# Fitting a minibinder to a cyanobacterial phosphopantetheinyl transferase

The site on this phosphopantetheine-protein transferase from Cyanophyceae posed a mixed chemical problem. Aromatic and aliphatic side chains lay among acidic and basic ones, so a partner had to cover greasy surface while accommodating charges of both signs. All structures and binding outcomes here came from computational prediction, and none was measured experimentally.

Target sequence: MLEQSILWGLPPAELVLSNDDVHVWCAVLDQPAGRVEQLAQTLSDDEKARSDRFYFEQHKKRFIVARGYLRTILSRYLNIAPNLVNFSYGSQGKPALAEDLAVSKLQFNVSHSQDLALYGVTRDRAVGIDIEYIRPMADAEQLAERFFAAKEAEILRSLSEHQKQQAFFNCWTRKEAYVKACGAGLSQPLNQFEVSLIPGEPAKLLSIAGSKEAAANWQLQDLKAVDGYAGAIALSGKDGQINCWQWLE

Starting 69-residue minibinder: MKIPVSELSEDELIAIILKEFGDRNFTELQAVLIVLKVRKRFKERGESYNVDQFKVEAGKIVDEESFNF

Structure prediction before any mutation:
């Protein structure tokens, strides 16, 4: 088990989410059995049924914790009990709050890798979030040639093997964050927009279908919760003020 | 289904994933990564496999990954 410190601080006592605010939460998913049991009690019947279909107990527990924390986090913004949070799944887009909660205009997105989950929460602003543990990818160049924009693949080929690994996951998480924010899934080919990927350089959405102007209507930012991960958030609009905290409750 | 995987192209395996798990709204890259991981797991076991075994292993990977929580 890797011992890694979460780089983000603790939240303020009062949470205020205006249309300009973007809140990002980092939570640890491997939790004691008592906490898993508590969080399981917040889940809806369909989520409990989903949890029972996991092949492995470790992944079942991570699902329970991830969904329980999602409910608990959203409940703080909605001022209702976590078990009363309702979701809608009725489109090809990401899940959203159900219609009875739609007046809140809360939007969210979740990603996890290993033991770590990130939650993005916004008001009336599209949000997509992605995190990946950085690891060896024997096929990185071939995958980039196949799926990424030509310029991204060329940059990746030019990098040292060590930089190439990080650059691959930079590109992947930044592209996935954007696609998730759009809600398009498979209808958004990854080679039709360009992101920055060189390690050490800021995350940026460079173009959408060749248009720098279209890209300028989006924010793209690295999320660096724990060393050894690549993480990214994509947001519609230009003026989101991003705050990142640990979720410890 | 008893059809051997050796009779199916990568694109056909991707199509199986998209049909079987379509409610997850995978990107094409995510679908390809699932195919590659299944191949790796069976290669490491020294095993050939059929479409039904492919679907089961893919389902395990889908549940293990954070794709479209």
């Amino acid at each position: 088990m890797l011992e890694q410190s979460i780089l983000w601080g603790l939240p303020p006592a009062e949470l205020v989410l205006s249309n300009d605010d973007v809140h990002v939460w980092c939570a640890v998913l491997d939790q004691p059995a008592g906490r898993v049991e508590q969080l399981a009690q917040t889940l809806s019947d369909d989520e409990k049924a989903r949890s029972d279909r996991f092949y492995f107990e470790q992944h079942k527990k991570r699902f329970i914790v991830a969904r329980g924390y999602l409910r608990t986090i959203l409940s703080r913004y909605l001022n209702i009990a976590p078990n009363l949070v309702n979701f809608s799944y009725g489109s090809q887009g990401k899940p959203a709050l159900a219609e009875d909660l739609a007046v809140s205009k809360l939007q969210f997105n979740v990603s996890h890798s290993q033991d770590l989950a990130l939650y993005g929460v916004t008001r009336d602003r599209a949000v997509g979030i992605d995190i990946e543990y950085i690891r060896p990818m024997a096929d990185a160049e071939q995958l980039a040639e196949r799926f990424f924009a030509a310029k991204e693949a060329e940059i990746l080929r030019s990098l040292s093997e060590h930089q190439k690994q990080q650059a691959f996951f930079n590109c992947w998480t930044r592209k996935e964050a954007y696609v998730k924010a759009c809600g398009a899934g498979l209808s958004q080919p990854l080679n039709q927009f360009e992101v920055s990927l060189i390690p050490g350089e800021p995350a940026k959405l460079l173009s959408i279908a060749g248009s720098k102007e279209a890209a300028a209507n989006w924010q793209l930012q690295d999320l660096k919760a724990v060393d050894g991960y690549a993480g990214a958030i994509a947001l519609s609009g230009k003026d989101g003020q991003i705050n990142c905290w640990q979720w410890l409750e | 289904m008893k059809i051997p995987v050796s009779e199916l192209s990568e694109d056909e395996l991707i199509a199986i994933i998209l049909k079987e798990f379509g409610d997850r709204n995978f990107t094409e890259l995510q679908a390809v990564l699932i195919v590659l991981k299944v191949r790796k797991r069976f290669k490491e076991r020294g095993e050939s496999y059929n479409v039904d075994q492919f679907k089961v292993e893919a389902g395990k990977i889908v549940d293990e990954e954070s794709f479209n929580f």

Each trial mutated the best binder so far, called the parent sequence, and was compared with it.

## The C-terminal tail, helix 2 and the loop before it

Trial 1, N68Y, left predicted affinity about the same. In the binder's tail, N68 had only grazed target K180, whereas the tyrosine lay against target F54, F63 and H112. The added aromatic contact brought no evident benefit, and the mutation was dropped.

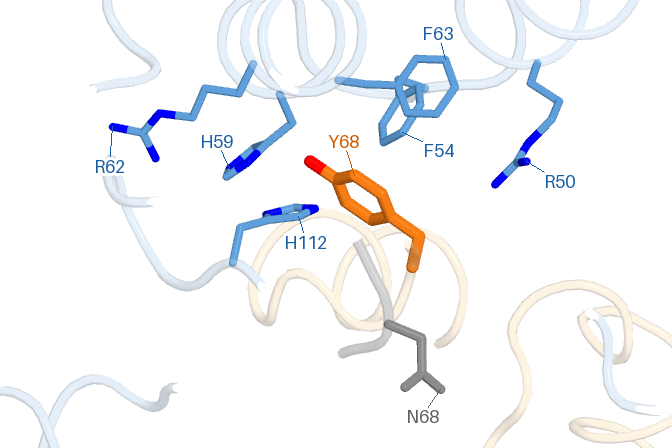
N68Y near target F54, F63 and H112, with the old binder overlaid on the new pose, the old side chain gray, the new one orange and target residues blue. In every panel, a dashed line is a polar contact in that particular model; the text goes by what most predictions agree on, which may be fewer bonds.

In trial 2, Q30K in helix 2 made little predicted difference. The glutamine had brushed target E176; the lysine formed salt bridges with target D130 and E132 and rested on W172 and E176. The cost of stripping water from these charges may have offset their attraction. The parent sequence stayed.

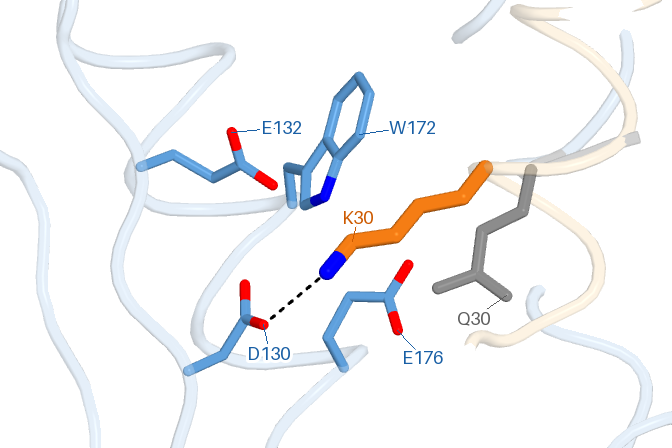
Q30K with target D130, E132, W172 and E176.

Trial 3 combined R24Y with Q30K, and predicted affinity increased. Binder R24, in the loop before helix 2, had sat near the like charge of target R50. Y24 nestled against target Q92, G93, K94, P95 and K180, hydrogen-bonded to N109 and paired its backbone with that of Q92. Binder K30 now simply leaned on target W172. Since Q30K alone had been neutral, the tyrosine probably drove the gain, though it was never tried separately. Both mutations were carried forward.

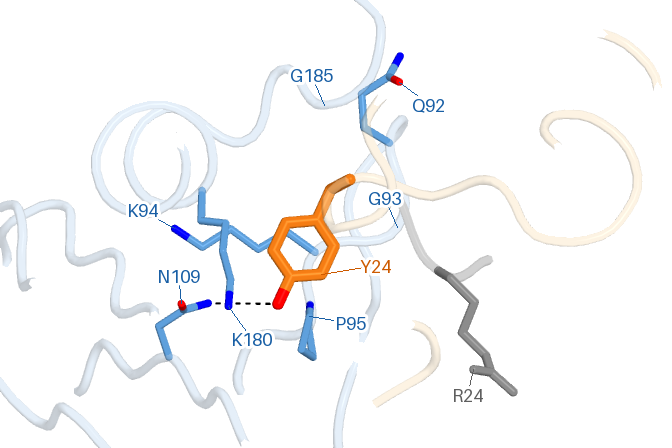
R24Y with target Q92 to P95, N109 and K180, the old binder overlaid on the new pose.

## Helix 3, helix 1 and neighboring loops

Y24H and D63Q together, in trial 4, were expected to hurt. Binder H24 kept the backbone bond to target Q92 but lost G93, N109 and K180. In helix 3, binder D63 had touched target F54 and H59 and hydrogen-bonded to H59 and the Y55 backbone. Q63 bonded to the backbone of target R53 and Y55 but left H59. Either mutation could have been responsible, and neither was kept.

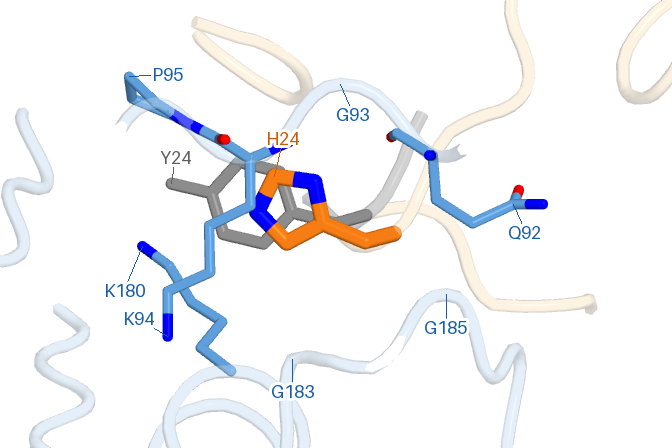
Y24H with target Q92 to P95 and K180.

Predicted affinity decreased with D63L in trial 5. The leucine lay against target R53 and F54 but made none of the aspartate's hydrogen bonds. Despite its aromatic rings, this stretch of the target apparently favored a partner for its backbone NH groups over more hydrophobic surface.

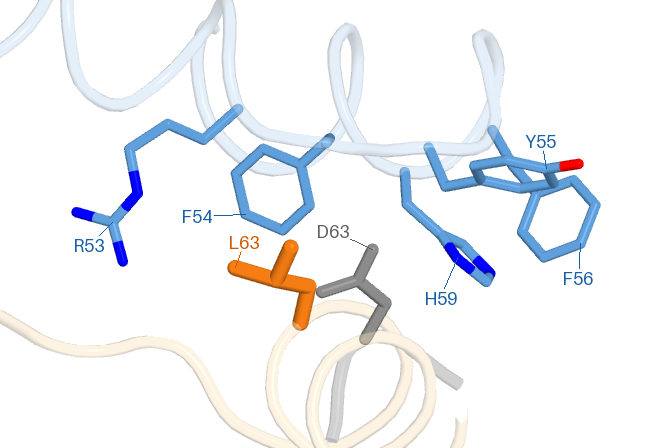
D63L with target R53, F54, Y55, F56 and H59.

Trial 6, D11L in helix 1, was expected to hurt severely. In the parent sequence, D11 had formed a salt bridge with target R146; with leucine, no reliable binding pose emerged. Losing the charge pair may have contributed, though an effect on the binder's own fold was also possible.

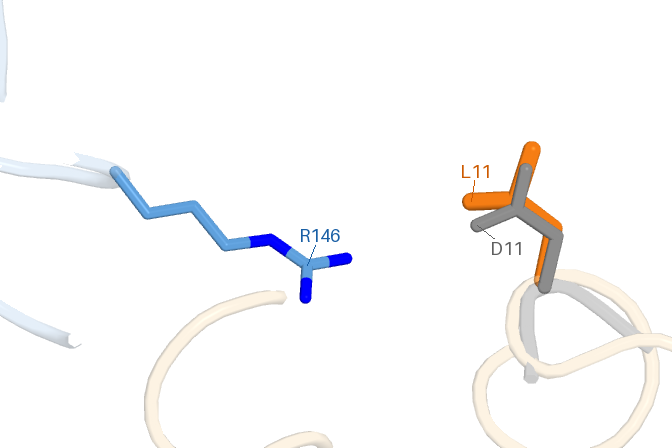
D11L beside target R146, with the variant overlaid on the earlier design's pose.

With F67A in trial 7, predicted affinity decreased sharply. The tail's F67 had rested on target W172, and the alanine variant could not be placed with confidence. A methyl group presumably could not replace the ring as an anchor. The parent sequence remained that of trial 3.

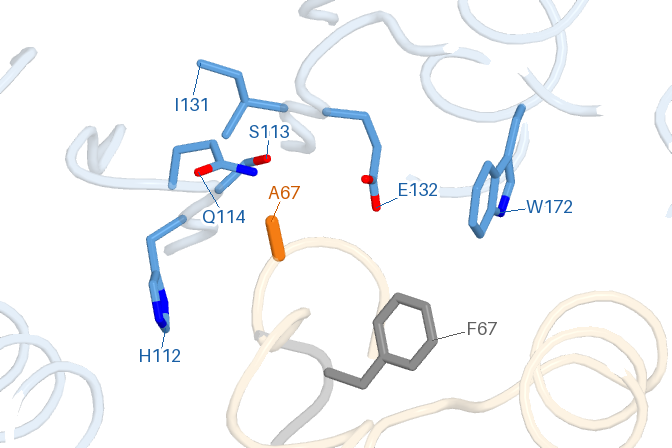
F67A near target H112, E132 and W172, with the variant overlaid on the earlier design's pose.

## The loop before helix 2 and the base of the tail

Trial 8, T27G, was expected to help. The threonine had hydrogen-bonded to target E176, while the glycine merely skimmed target L186. Elsewhere, binder D63 gained contact with target Y55, and binder K37 no longer sat near the like charge of target R135. The local contacts did not explain the gain, although glycine may have let the loop settle more comfortably. T27G joined the parent sequence.

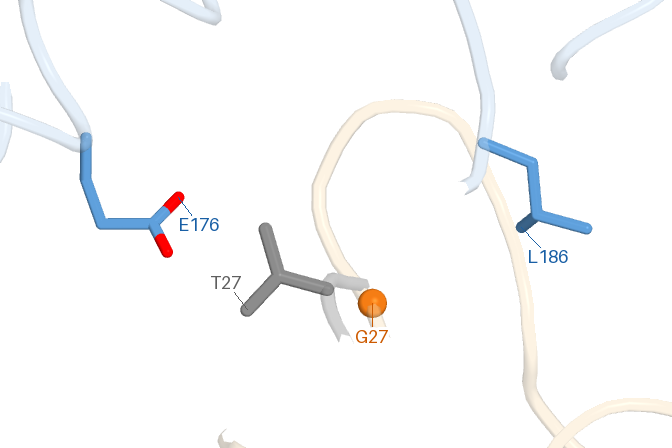
T27G with target E176 and L186.

Trial 9 applied N68Y to this new parent sequence, and predicted affinity decreased steeply. N68 had by then been resting on target F54, but the tyrosine found no stable partner. The binder shifted, and its Y24 lost hold of target Q92 and G93. A mutation that had been neutral in the starting design was thus rejected here, suggesting that its effect depended on the surrounding sequence.

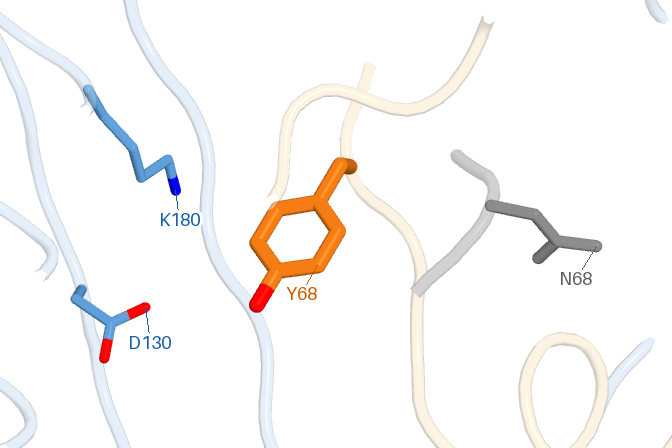
N68Y with target D130 and K180, the old binder overlaid on the new pose.

E65D, at the end of helix 3, was expected to hurt badly in trial 10. The glutamate had formed a salt bridge with target R135, whereas the aspartate only brushed target H112. The pose moved, again pulling binder Y24 from target Q92 and G93. With the charge unchanged, shorter reach was a likely cause, and E65 stayed.

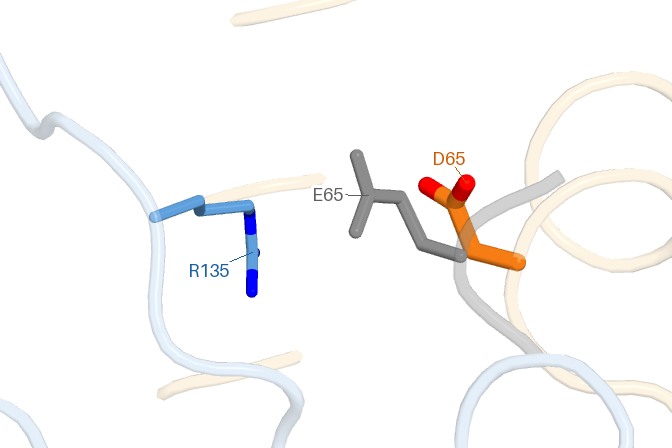
E65D with target R135.

## Helix 3 against the target's aromatic loop

In trial 11, D63E increased predicted affinity. The glutamate preserved the aspartate's contacts with target F54, Y55 and H59, and also reached F56, touching it and hydrogen-bonding to its backbone. Binder N25 gained a hydrogen bond to target K180. The extra methylene seemingly placed the carboxylate better along the loop, and D63E was carried forward.

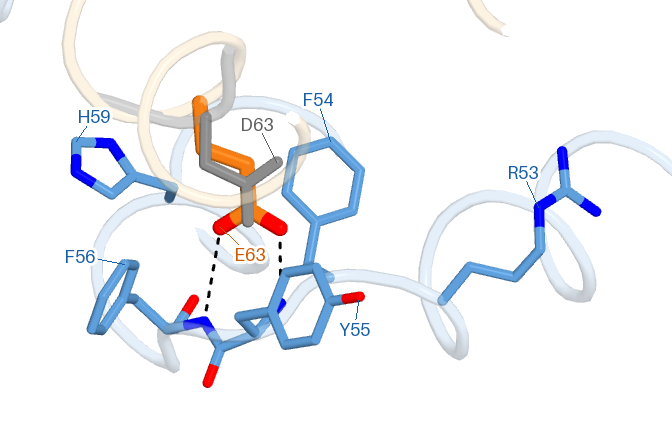
D63E with target R53, F54, Y55, F56 and H59.

Trial 12, E63T, brought a large decrease in predicted affinity. Threonine touched only target F56, the glutamate's hydrogen bonds vanished, and the binder shifted. A short, branched, neutral side chain probably could not do the carboxylate's job, so E63 was retained.

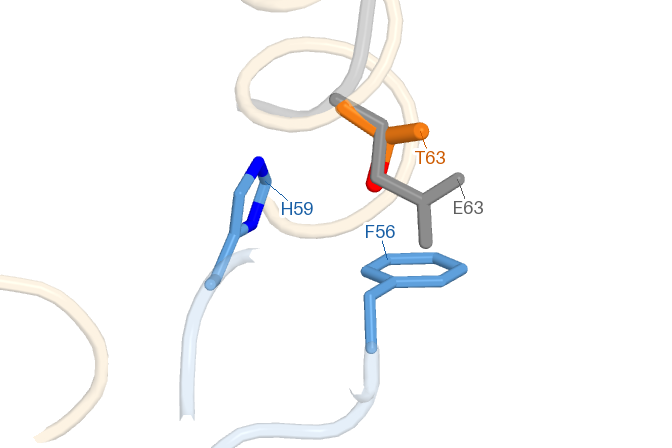
E63T with target F56 and H59, the old binder overlaid on the new pose.

## Helix 2, helix 3 and the C terminus

K30F was expected to hurt in trial 13 and was not kept. The phenylalanine held the lysine's contact with target W172 and added E176, while binder N25 lost its hydrogen bond to target K180. A nonpolar ring may have suited this acidic neighborhood less well than either lysine or glutamine.

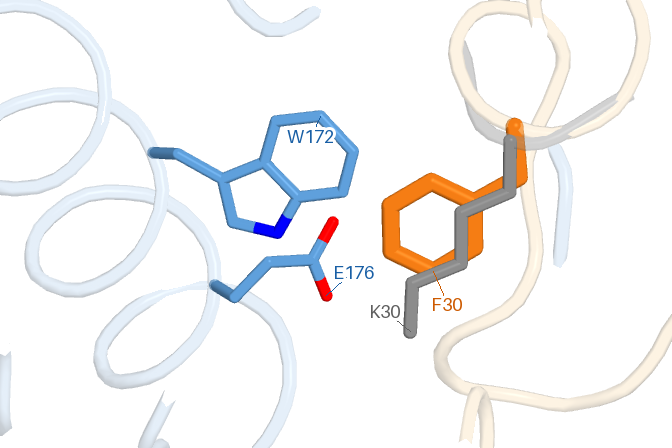
K30F with target W172 and E176.

Trial 14 paired L29F with G59Q, and predicted affinity decreased. In helix 2, F29 kept the leucine's partners, target F147, F148, W172 and L190, and added L143. In helix 3, Q59 lay against target Y55, which the glycine had hardly reached. However, the pose shifted, and binder Y24 lost target G93, K94 and its backbone bond to Q92. Both mutations were dropped.

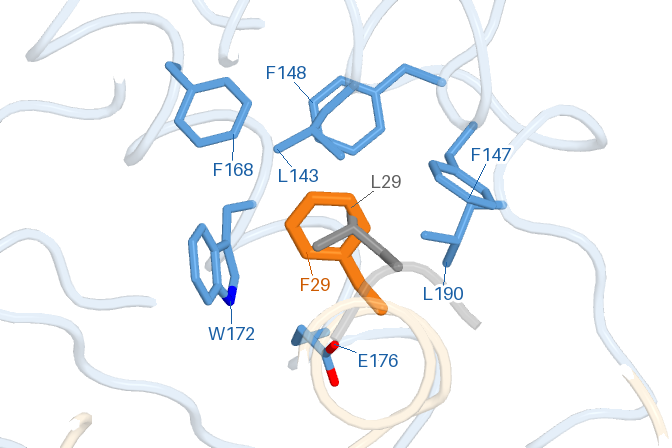
L29F among target L143, F147, F148, W172 and L190.

G59Q alone, in trial 15, left predicted affinity essentially unchanged and was not adopted. The glutamine again rested on target Y55. This pointed to L29F, alone or in combination, as the problem in trial 14, perhaps because the larger ring pushed the binder out of position.

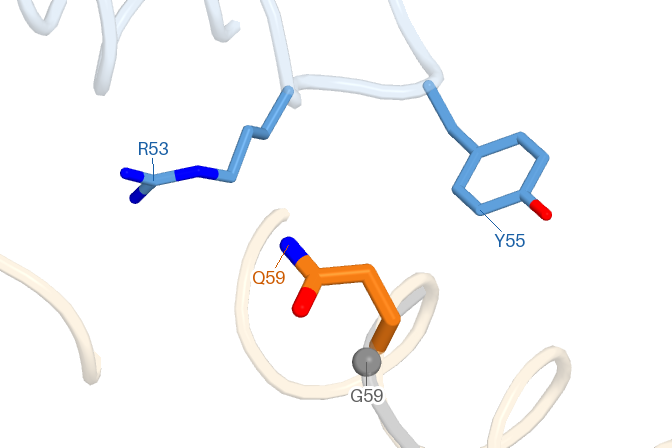
G59Q with target R53 and Y55.

Trial 16, F69I, was expected neither to help nor to hurt. The terminal phenylalanine had touched target A66, V110 and H112, with a backbone hydrogen bond to R50. Isoleucine lay on target S111 and H112 instead, so a ring appeared dispensable here. The parent sequence kept F69.

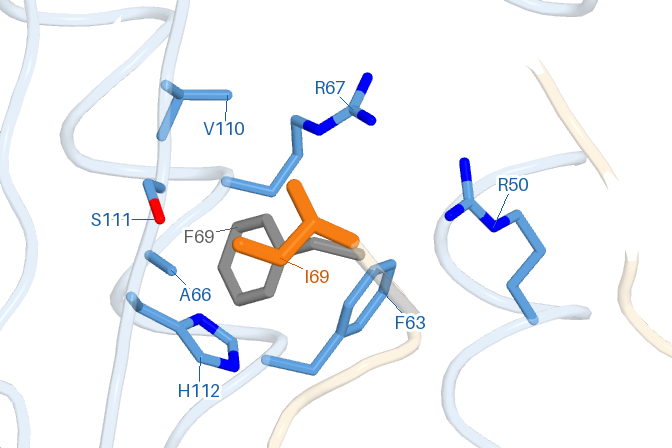
F69I with target R50, A66, V110, S111 and H112.

## What the target wanted

The best design came from trial 11 and carried R24Y, T27G, Q30K and D63E. Its interface was modelled confidently, and its predicted affinity was far higher than that of the starting design.

Final sequence: MKIPVSELSEDELIAIILKEFGDYNFGELKAVLIVLKVRKRFKERGESYNVDQFKVEAGKIVEEESFNF

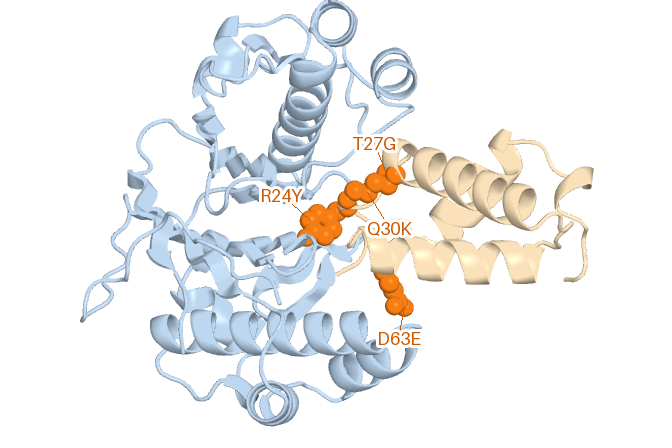
The final complex, with the target pale blue, the binder pale orange and side chains that differ from the start shown as orange spheres.

The predictions favored a hydrophobic center, with binder L29, V32 and L33 covering the target patch around F147 and W172, and the ring of binder F67 also resting on W172. Beside it, they favored tyrosine at binder position 24 against target Q92 to P95, and glycine at 27. Acids held the edges: binder E63 along the backbone of target Y55 and F56, binder E65 reaching target R135, and helix 1 facing target R146. There, binder E10 made the final salt bridge, but D11 also appeared important.

Binder positions 59 and 69 tolerated the substitutions tried, and position 30 accepted glutamine or lysine. The predictions argued against removing the acid at 11 or 63, shortening E65, trimming F67, and placing aromatic rings at 30, probably 29 and, in the later designs, 68. Extra contact did not reliably raise predicted affinity, especially when the pose shifted and Y24 lost its seat.